Target, a helix-hairpin-helix DNA-binding motif class 1 domain-containing protein from candidate division Zixibacteria (possibly a single domain): MSNSQNENRSQDPEFRTSSIHQNPRKKKIDLNSASASELQLLPQIGPALSQRIIDYRKTKGKFQKIEDLMKVSGIGPKTFEKIKDLIIVK

Starting antibody Fv: VH: QVQLQQSAAELARPGASVKMSCKASGYTFTSYFMHWIKQRPGQGLEWIGYILLSIDLTEYNQKFRDKTTLTADKSSSTAYMQLSSLTSEDSAVYYCARMSLTDLSLDYWGQGTLVTVSA VL: QAVVTQESALTTSPGETVTLTCRSSTGAITDEITVNWVQEKPDHLFTGLIGGDFKRVPGVPARFSGSLIGDKAALTITGAQTEDEAIYFCALQKENPVVFGGGTKLTVL

Predicted starting complex, target first:
Amino acid sequence: MSNSQNENRSQDPEFRTSSIHQNPRKKKIDLNSASASELQLLPQIGPALSQRIIDYRKTKGKFQKIEDLMKVSGIGPKTFEKIKDLIIVK
Amino acid sequence: QVQLQQSAAELARPGASVKMSCKASGYTFTSYFMHWIKQRPGQGLEWIGYILLSIDLTEYNQKFRDKTTLTADKSSSTAYMQLSSLTSEDSAVYYCARMSLTDLSLDYWGQGTLVTVSA
Amino acid sequence: QAVVTQESALTTSPGETVTLTCRSSTGAITDEITVNWVQEKPDHLFTGLIGGDFKRVPGVPARFSGSLIGDKAALTITGAQTEDEAIYFCALQKENPVVFGGGTKLTVL
Repeated sequence: MSNSQNENRSQDPEFRTSSIHQNPRKKKIDLNSASASELQLLPQIGPALSQRIIDYRKTKGKFQKIEDLMKVSGIGPKTFEKIKDLIIVK
Repeated sequence: QVQLQQSAAELARPGASVKMSCKASGYTFTSYFMHWIKQRPGQGLEWIGYILLSIDLTEYNQKFRDKTTLTADKSSSTAYMQLSSLTSEDSAVYYCARMSLTDLSLDYWGQGTLVTVSA
Repeated sequence: QAVVTQESALTTSPGETVTLTCRSSTGAITDEITVNWVQEKPDHLFTGLIGGDFKRVPGVPARFSGSLIGDKAALTITGAQTEDEAIYFCALQKENPVVFGGGTKLTVL
């Protein structure tokens, strides 16, 4: 499912260290392969939640769709709503 | 258009179980949360829980975890709530209400199912 | 756990602006909390008015708006009408659970 609604116009390469928010059409974070550091680029995803995401995919198996993220303890509807356009499941 | 049609009123004895339904139409049933809410006579609203069928997610208010079972059937676009071990405190009107994943609004509500528990 | 408090009753007149408030016992209501406003009319007729980010549910009259005011959530009716006489509930959800306020009975005289 794709929700491409807006264009992001960042013109300054010196501020593009690793900002997913500035390029929503380019690269999304794959829940099944992302490292803890990559997951922490997501809004509201800190060290604890990033590790819970990794633990989930190791113990419960691959995410089948992005909504499965809400099965991870501490991630509910509000957090999912904020990040859904920044993630993908491959 | 969007409609949530709930099952008829229930009259039950203490200790019994009842199962009520909420039939959805006018939208993609599996892509919205379905919430259940309790309203006792002259009182406010208590959230029971929700189901999101697209990922088989069910969440309960801890107060109702041992009292309620939420299920749904994709083929009939119907959500169900079962109340077990009924007591007089379960006498209430029970509503289903959908919630959008897009903006988290509780926009459409069913008409309610009255449950009366009497000896 | 959390207690959500609303005015028990408010009275207004047609054409007036009225504001209903919703307060959480756990602290200020921030943008991390989803606020829903729901209207109950006679015979248990519930309709959603305002959802997340204070977006108005499609079909709801523009006189209804939601906002944060200080530590509280607010529902403002700009130019109240007689058909706005109803009970108004707020519902707060950070993640889980959803907590409803006690409801405000609005009388329009």

H: and L: mark the antibody's heavy and light chains, each numbered sequentially; unprefixed residues belong to the target. Every structure and binding outcome here is computed, with no experimental measurement behind it.

The site centres on two helical stretches, one bearing E67, D68, M70 and K71, the other P77, K78, F80 and E81. Initially, H:I55 lies along the first, H:F33 spans M70 and P77, and H:Y50, H:M99 and H:L104 also meet P77. L:D53 forms a salt bridge with K78, and L:E95 hydrogen-bonds to T79 and the G76 backbone.

## Design 1

What does H:Y50T/H:L104H do? It underperforms the start by a wide margin in silico. H:Y50 in CDR-H2 and H:L104 in CDR-H3 both rest against P77, and H:L104 also meets K78. Smaller or more polar replacements may cover the proline's nonpolar ring poorly, but no reliable pose emerges to show this.

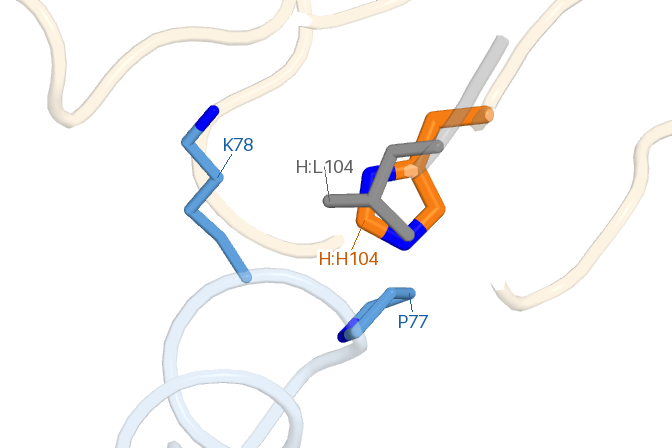
H:L104H near P77 and K78, with the old side chain gray, the new one orange and target residues blue. Each close-up shows one of several predicted models, with close polar atoms joined by dashes; the text counts only contacts that most of the models share.

## Design 2

How does H:M99A/H:L101F fare? Computed binding goes down. Within CDR-H3, alanine removes most of a side chain touching P77, while phenylalanine adds bulk where leucine grazes E67, M70, F80 and E81. The pose is uncertain, and either edit could be responsible.

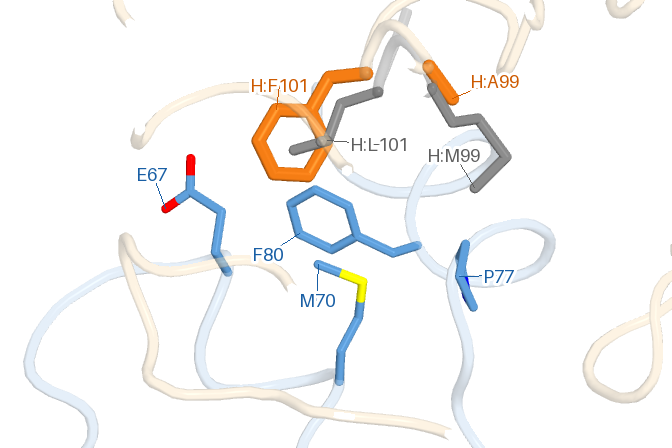
H:L101F and H:M99A with E67, M70, P77 and F80.

## Design 3

What comes of H:L52F/H:L104I? Predicted affinity is about the same, so the start remains the running best. In CDR-H2, H:F52 packs against M70, which leucine only brushes, and H:L101 settles onto M70, P77 and F80. H:I104 keeps P77 but loses K78, so gains and losses may cancel.

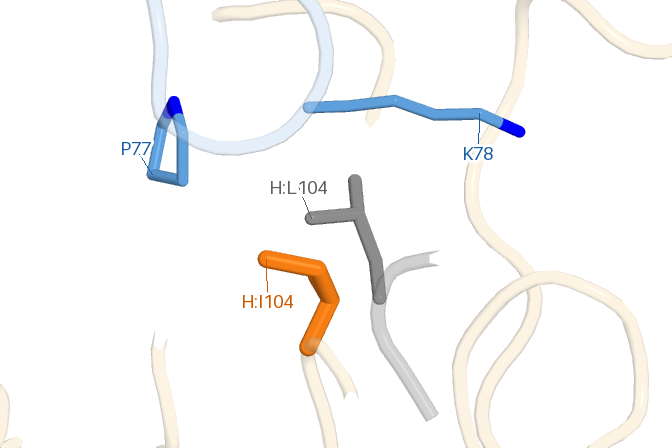
H:L104I beside P77 and K78.

## Design 4

Does H:T102W/L:K94W change anything? Computed binding holds roughly level, and neither edit is kept. H:W102 lies against K84 and bonds to it through the backbone, where threonine hardly reaches. L:W94 in CDR-L3 gives up a faint K78 contact. The pose shifts and adds packing elsewhere, without evident benefit.

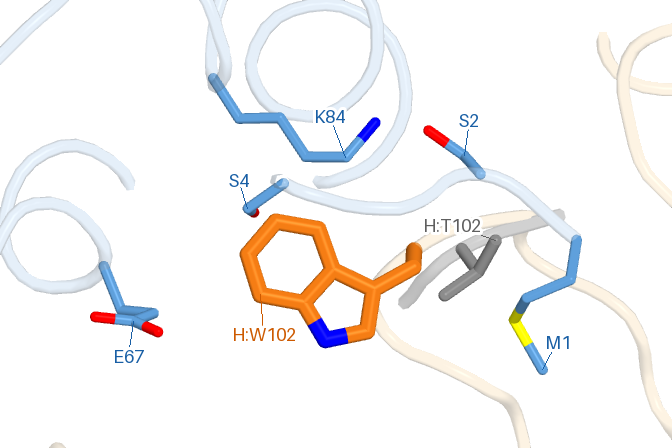
H:T102W with M1, S2, S4, E67 and K84.

## Design 5

What about H:Y50V/L:T34H? Predicted affinity is far lower, with no dependable pose. Valine removes the aromatic ring from P77, and histidine enlarges a CDR-L1 residue that skims K78. Losing H:Y50 is a suspect again, though it never changes alone.

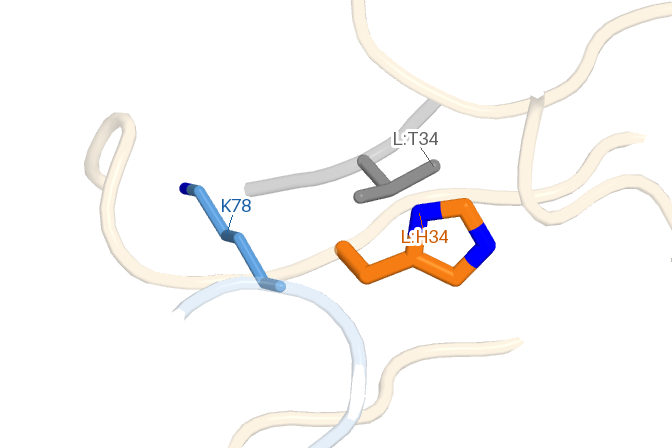
L:T34H next to K78.

## Design 6

What happens with L:D53Y? It outperforms the start in silico and becomes the running best. The CDR-L2 aspartate pairs with K78 but sits close to the like-charged E81. Tyrosine packs against E81 and hydrogen-bonds to it, while L:T34 gains a hydrogen bond to K78. Relieving the repulsion plausibly outweighs losing the salt bridge.

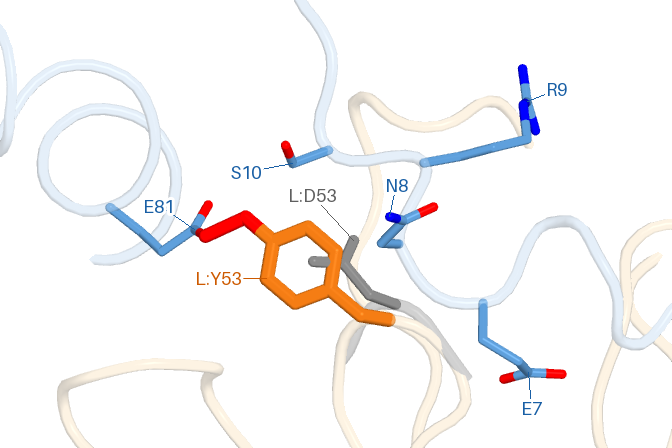
L:D53Y with E7, N8, R9, S10 and E81, the old binder overlaid on the new pose.

## Design 7

Where does L:T34W/L:Y53M/L:K55Y/L:E95Y lead? Computed binding drops sharply. The edits replace the hydrogen-bonding partners of K78 (L:T34), E81 (L:Y53) and the backbone of G76, K78 and T79 (L:E95); L:K55 has no steady contact. Large rings may crowd this polar patch, but the pose is too uncertain to tell.

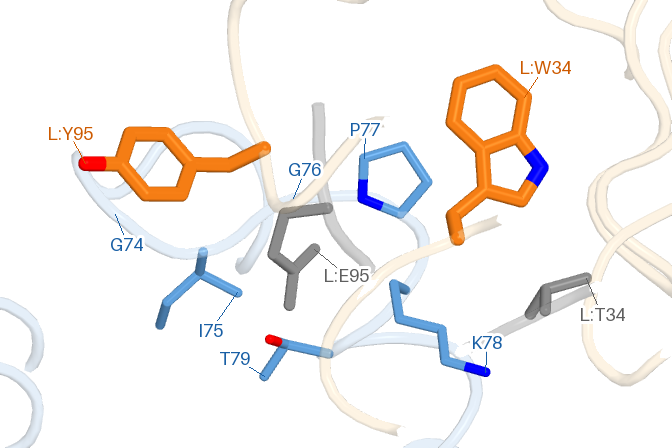
L:E95Y and L:T34W with the target from G74 to T79.

## Design 8

How does H:L52F/H:T102S compare? Predicted affinity is higher, and both edits join the running best. H:F52 covers E67 and M70, while serine, like threonine, only grazes E81 and K84. H:S54 adds a hydrogen bond to K65, and H:L101 packs against F80. An aromatic ring suits methionine, but H:L52F brings no net gain in design 3, so the credit stays with the pair.

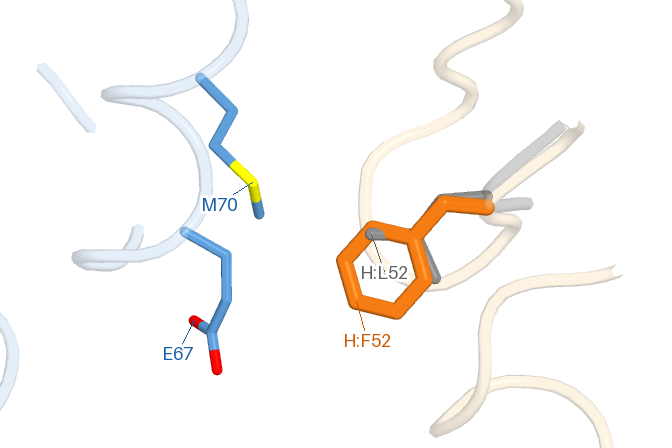
H:L52F with E67 and M70.

## Design 9

What follows from H:F52P/H:L57Y/H:S102Q/H:L104Y? The design underperforms heavily in silico and yields no trustworthy pose. Proline removes the ring covering E67 and M70 and constrains the backbone. The other edits enlarge residues beside M70 (H:L57), K84 (H:S102) and P77, K78 and E81 (H:L104), possibly spoiling the fit.

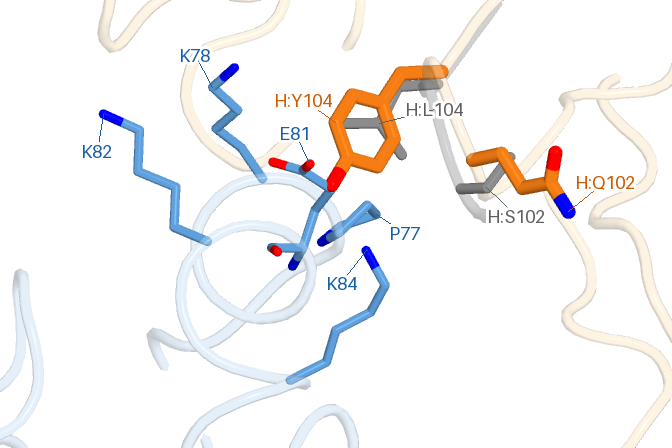
H:L104Y and H:S102Q overlaid on the earlier pose, with P77, K78, E81, K82 and K84.

## Design 10

What is the effect of H:Y50E/H:L57V/H:L101F/L:Y53F? Computed binding falls steeply, leaving the pose unresolved. Glutamate brings charge to the P77 contact, valine shortens a neighbor of M70, H:F101 adds bulk by E67 and F80, and L:F53 lacks a hydroxyl for E81. Their effects cannot be separated.

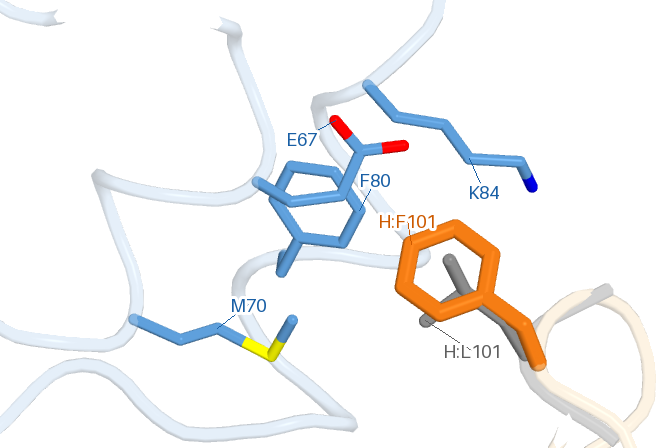
H:L101F overlaid on the earlier pose, with E67, M70, F80 and K84.

## Design 11

What does L:Y53G do alone? Predicted affinity barely moves, and tyrosine stays. Glycine loses the E81 contacts, while L:D31 gains a backbone hydrogen bond to K78. This suggests that design 6 owes more to removing aspartate than to adding tyrosine.

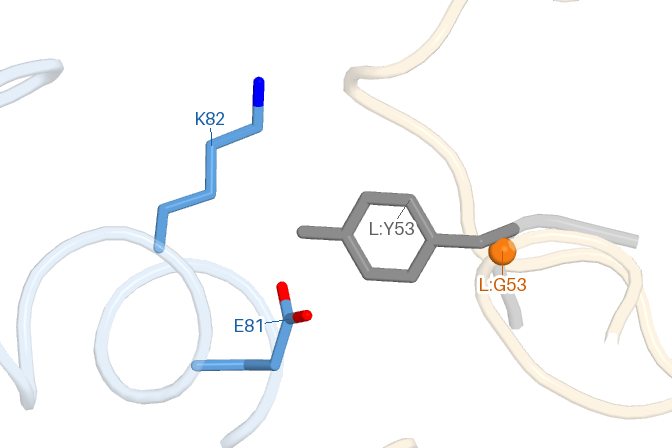
L:Y53G near E81 and K82.

## Design 12

How does H:F33L/H:I55N turn out? Predicted affinity is much lower. In CDR-H1, H:L33 keeps P77 but loses M70. H:N55 retains K71 and hydrogen-bonds to the E67 backbone, but gives up isoleucine's packing against K65, E67, D68 and M70. The L:D31 salt bridge to K82 also goes. A new polar bond seems poor compensation for so much nonpolar cover.

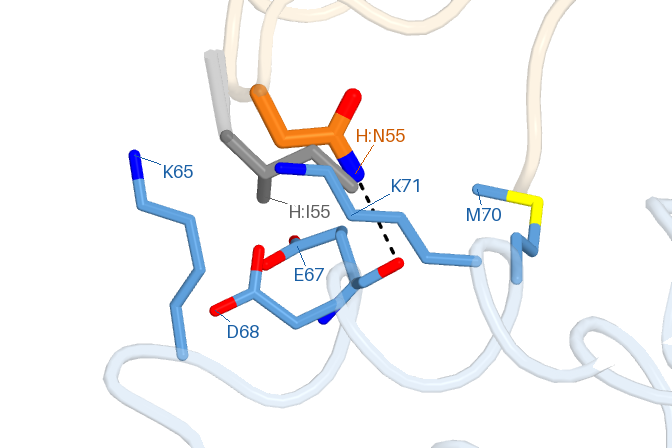
H:I55N with K65, E67, D68, M70 and K71.

## Design 13

And L:Y53F/L:E95Y? The pair underperforms the running best in silico. L:F53 packs against K78 and E81 without the hydrogen bond. L:Y95 lies on S73, G74 and I75, abandoning glutamate's bonds to G76, K78 and T79, and H:Y50 and H:F52 each lose some packing. Since even glycine is tolerated at L:53, L:E95Y is the likelier cause.

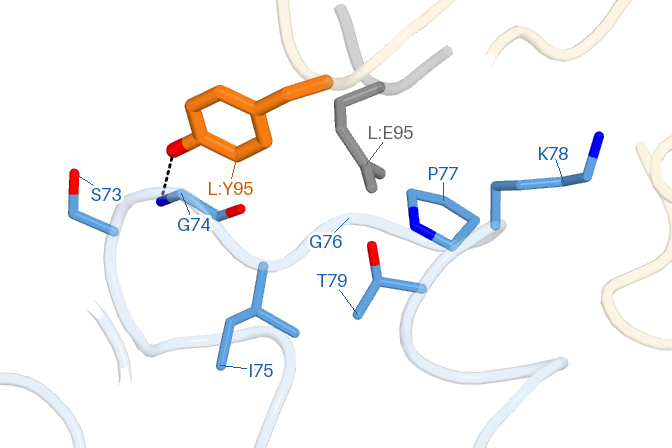
L:E95Y with the target from S73 to T79.

## Design 14

What results from H:S54K/H:L101I/L:N96H/L:P97L? Computed binding goes up, and all four carry forward. H:K54 keeps the backbone bond to K65 and adds a salt bridge to E67. H:I101 trades E67 for M70 and P77 while retaining F80. Unlike asparagine, L:H96 engages the target, packing against M70 and bonding to the M70 and I75 backbone. L:97 still has no steady contact.

L:D31 and L:I33 gain backbone bonds to K78, while the H:Y50 contact with P77 and the L:E95 bond to G76 lapse. Charge pairing and better cover of M70 may both contribute.

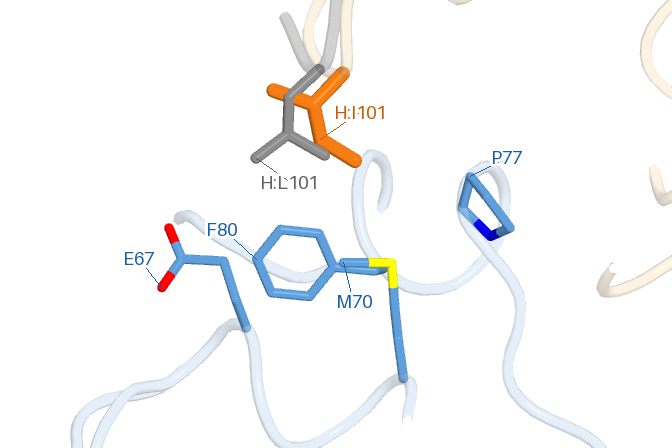
H:L101I with E67, M70, P77 and F80.

## Design 15

What does H:S100G/H:D103S bring? It outperforms the running best in silico and replaces it. Neither original CDR-H3 residue has a steady contact. Now H:G100 brushes the loop residue E14, the H:S103 backbone hydrogen-bonds to it, and H:S102 bonds to K84, although H:I101 loosens from P77. Less negative charge and more flexibility may let the glutamate approach.

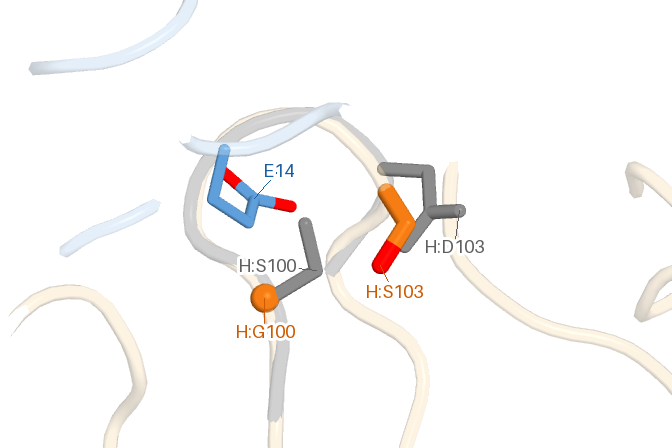
H:D103S and H:S100G with E14, the old binder overlaid on the new pose.

## Design 16

How does H:G100Y/L:I33P perform? Computed binding goes down substantially. Tyrosine loses glycine's light contact with E14. L:P33, which has no backbone NH, loses the bond to K78 and merely grazes E81 and K82. The pose shifts, and the bonds from H:S102 to K84 and L:D31 to K78 disappear despite new P77 packing. Either edit could disturb its loop.

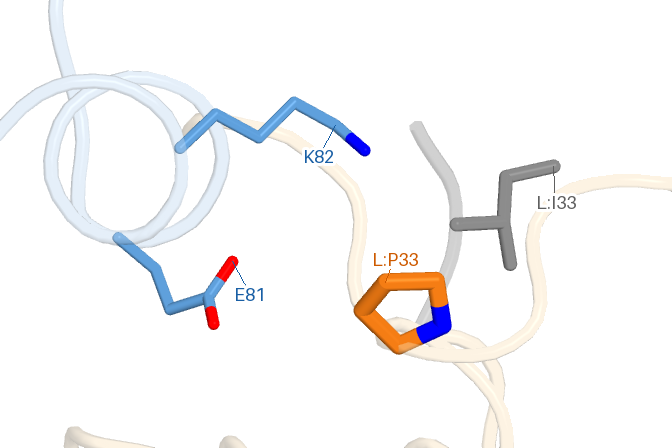
L:I33P with E81 and K82, the old binder overlaid on the new pose.

## What the target wants

Design 15 is the overall best, with far higher predicted affinity than the start and a confidently modelled interface. It carries H:L52F/H:S54K/H:S100G/H:L101I/H:T102S/H:D103S and L:D53Y/L:N96H/L:P97L.

Final sequence: VH: QVQLQQSAAELARPGASVKMSCKASGYTFTSYFMHWIKQRPGQGLEWIGYIFLKIDLTEYNQKFRDKTTLTADKSSSTAYMQLSSLTSEDSAVYYCARMGISSLSLDYWGQGTLVTVSA VL: QAVVTQESALTTSPGETVTLTCRSSTGAITDEITVNWVQEKPDHLFTGLIGGYFKRVPGVPARFSGSLIGDKAALTITGAQTEDEAIYFCALQKEHLVVFGGGTKLTVL

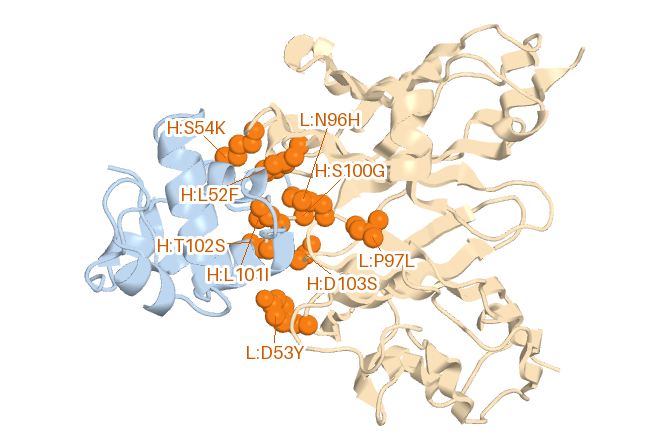
The final complex, with the target pale blue, the binder pale orange and side chains changed from the start as orange spheres.

The predictions favor nonpolar cover over M70, P77 and F80: aromatic rings at H:33 and H:52, and aliphatic or methionine side chains at H:55, H:99, H:101 and H:104. Around that core, they favor lysine at H:54 for E67, histidine at L:96 for exposed backbone, and small, uncharged residues at H:100, H:102 and H:103 near E14 and K84. H:T28 and H:Y32 bond to D12, L:D31 pairs with K78 and K82, and the L:I33 backbone holds K78.

They argue against an acid at L:53, beside E81. More tentatively, since these edits come in combinations, avoid replacing H:Y50, thinning the cover on M70, or introducing phenylalanine at H:101, tyrosine at H:100 or L:95, or proline at L:33.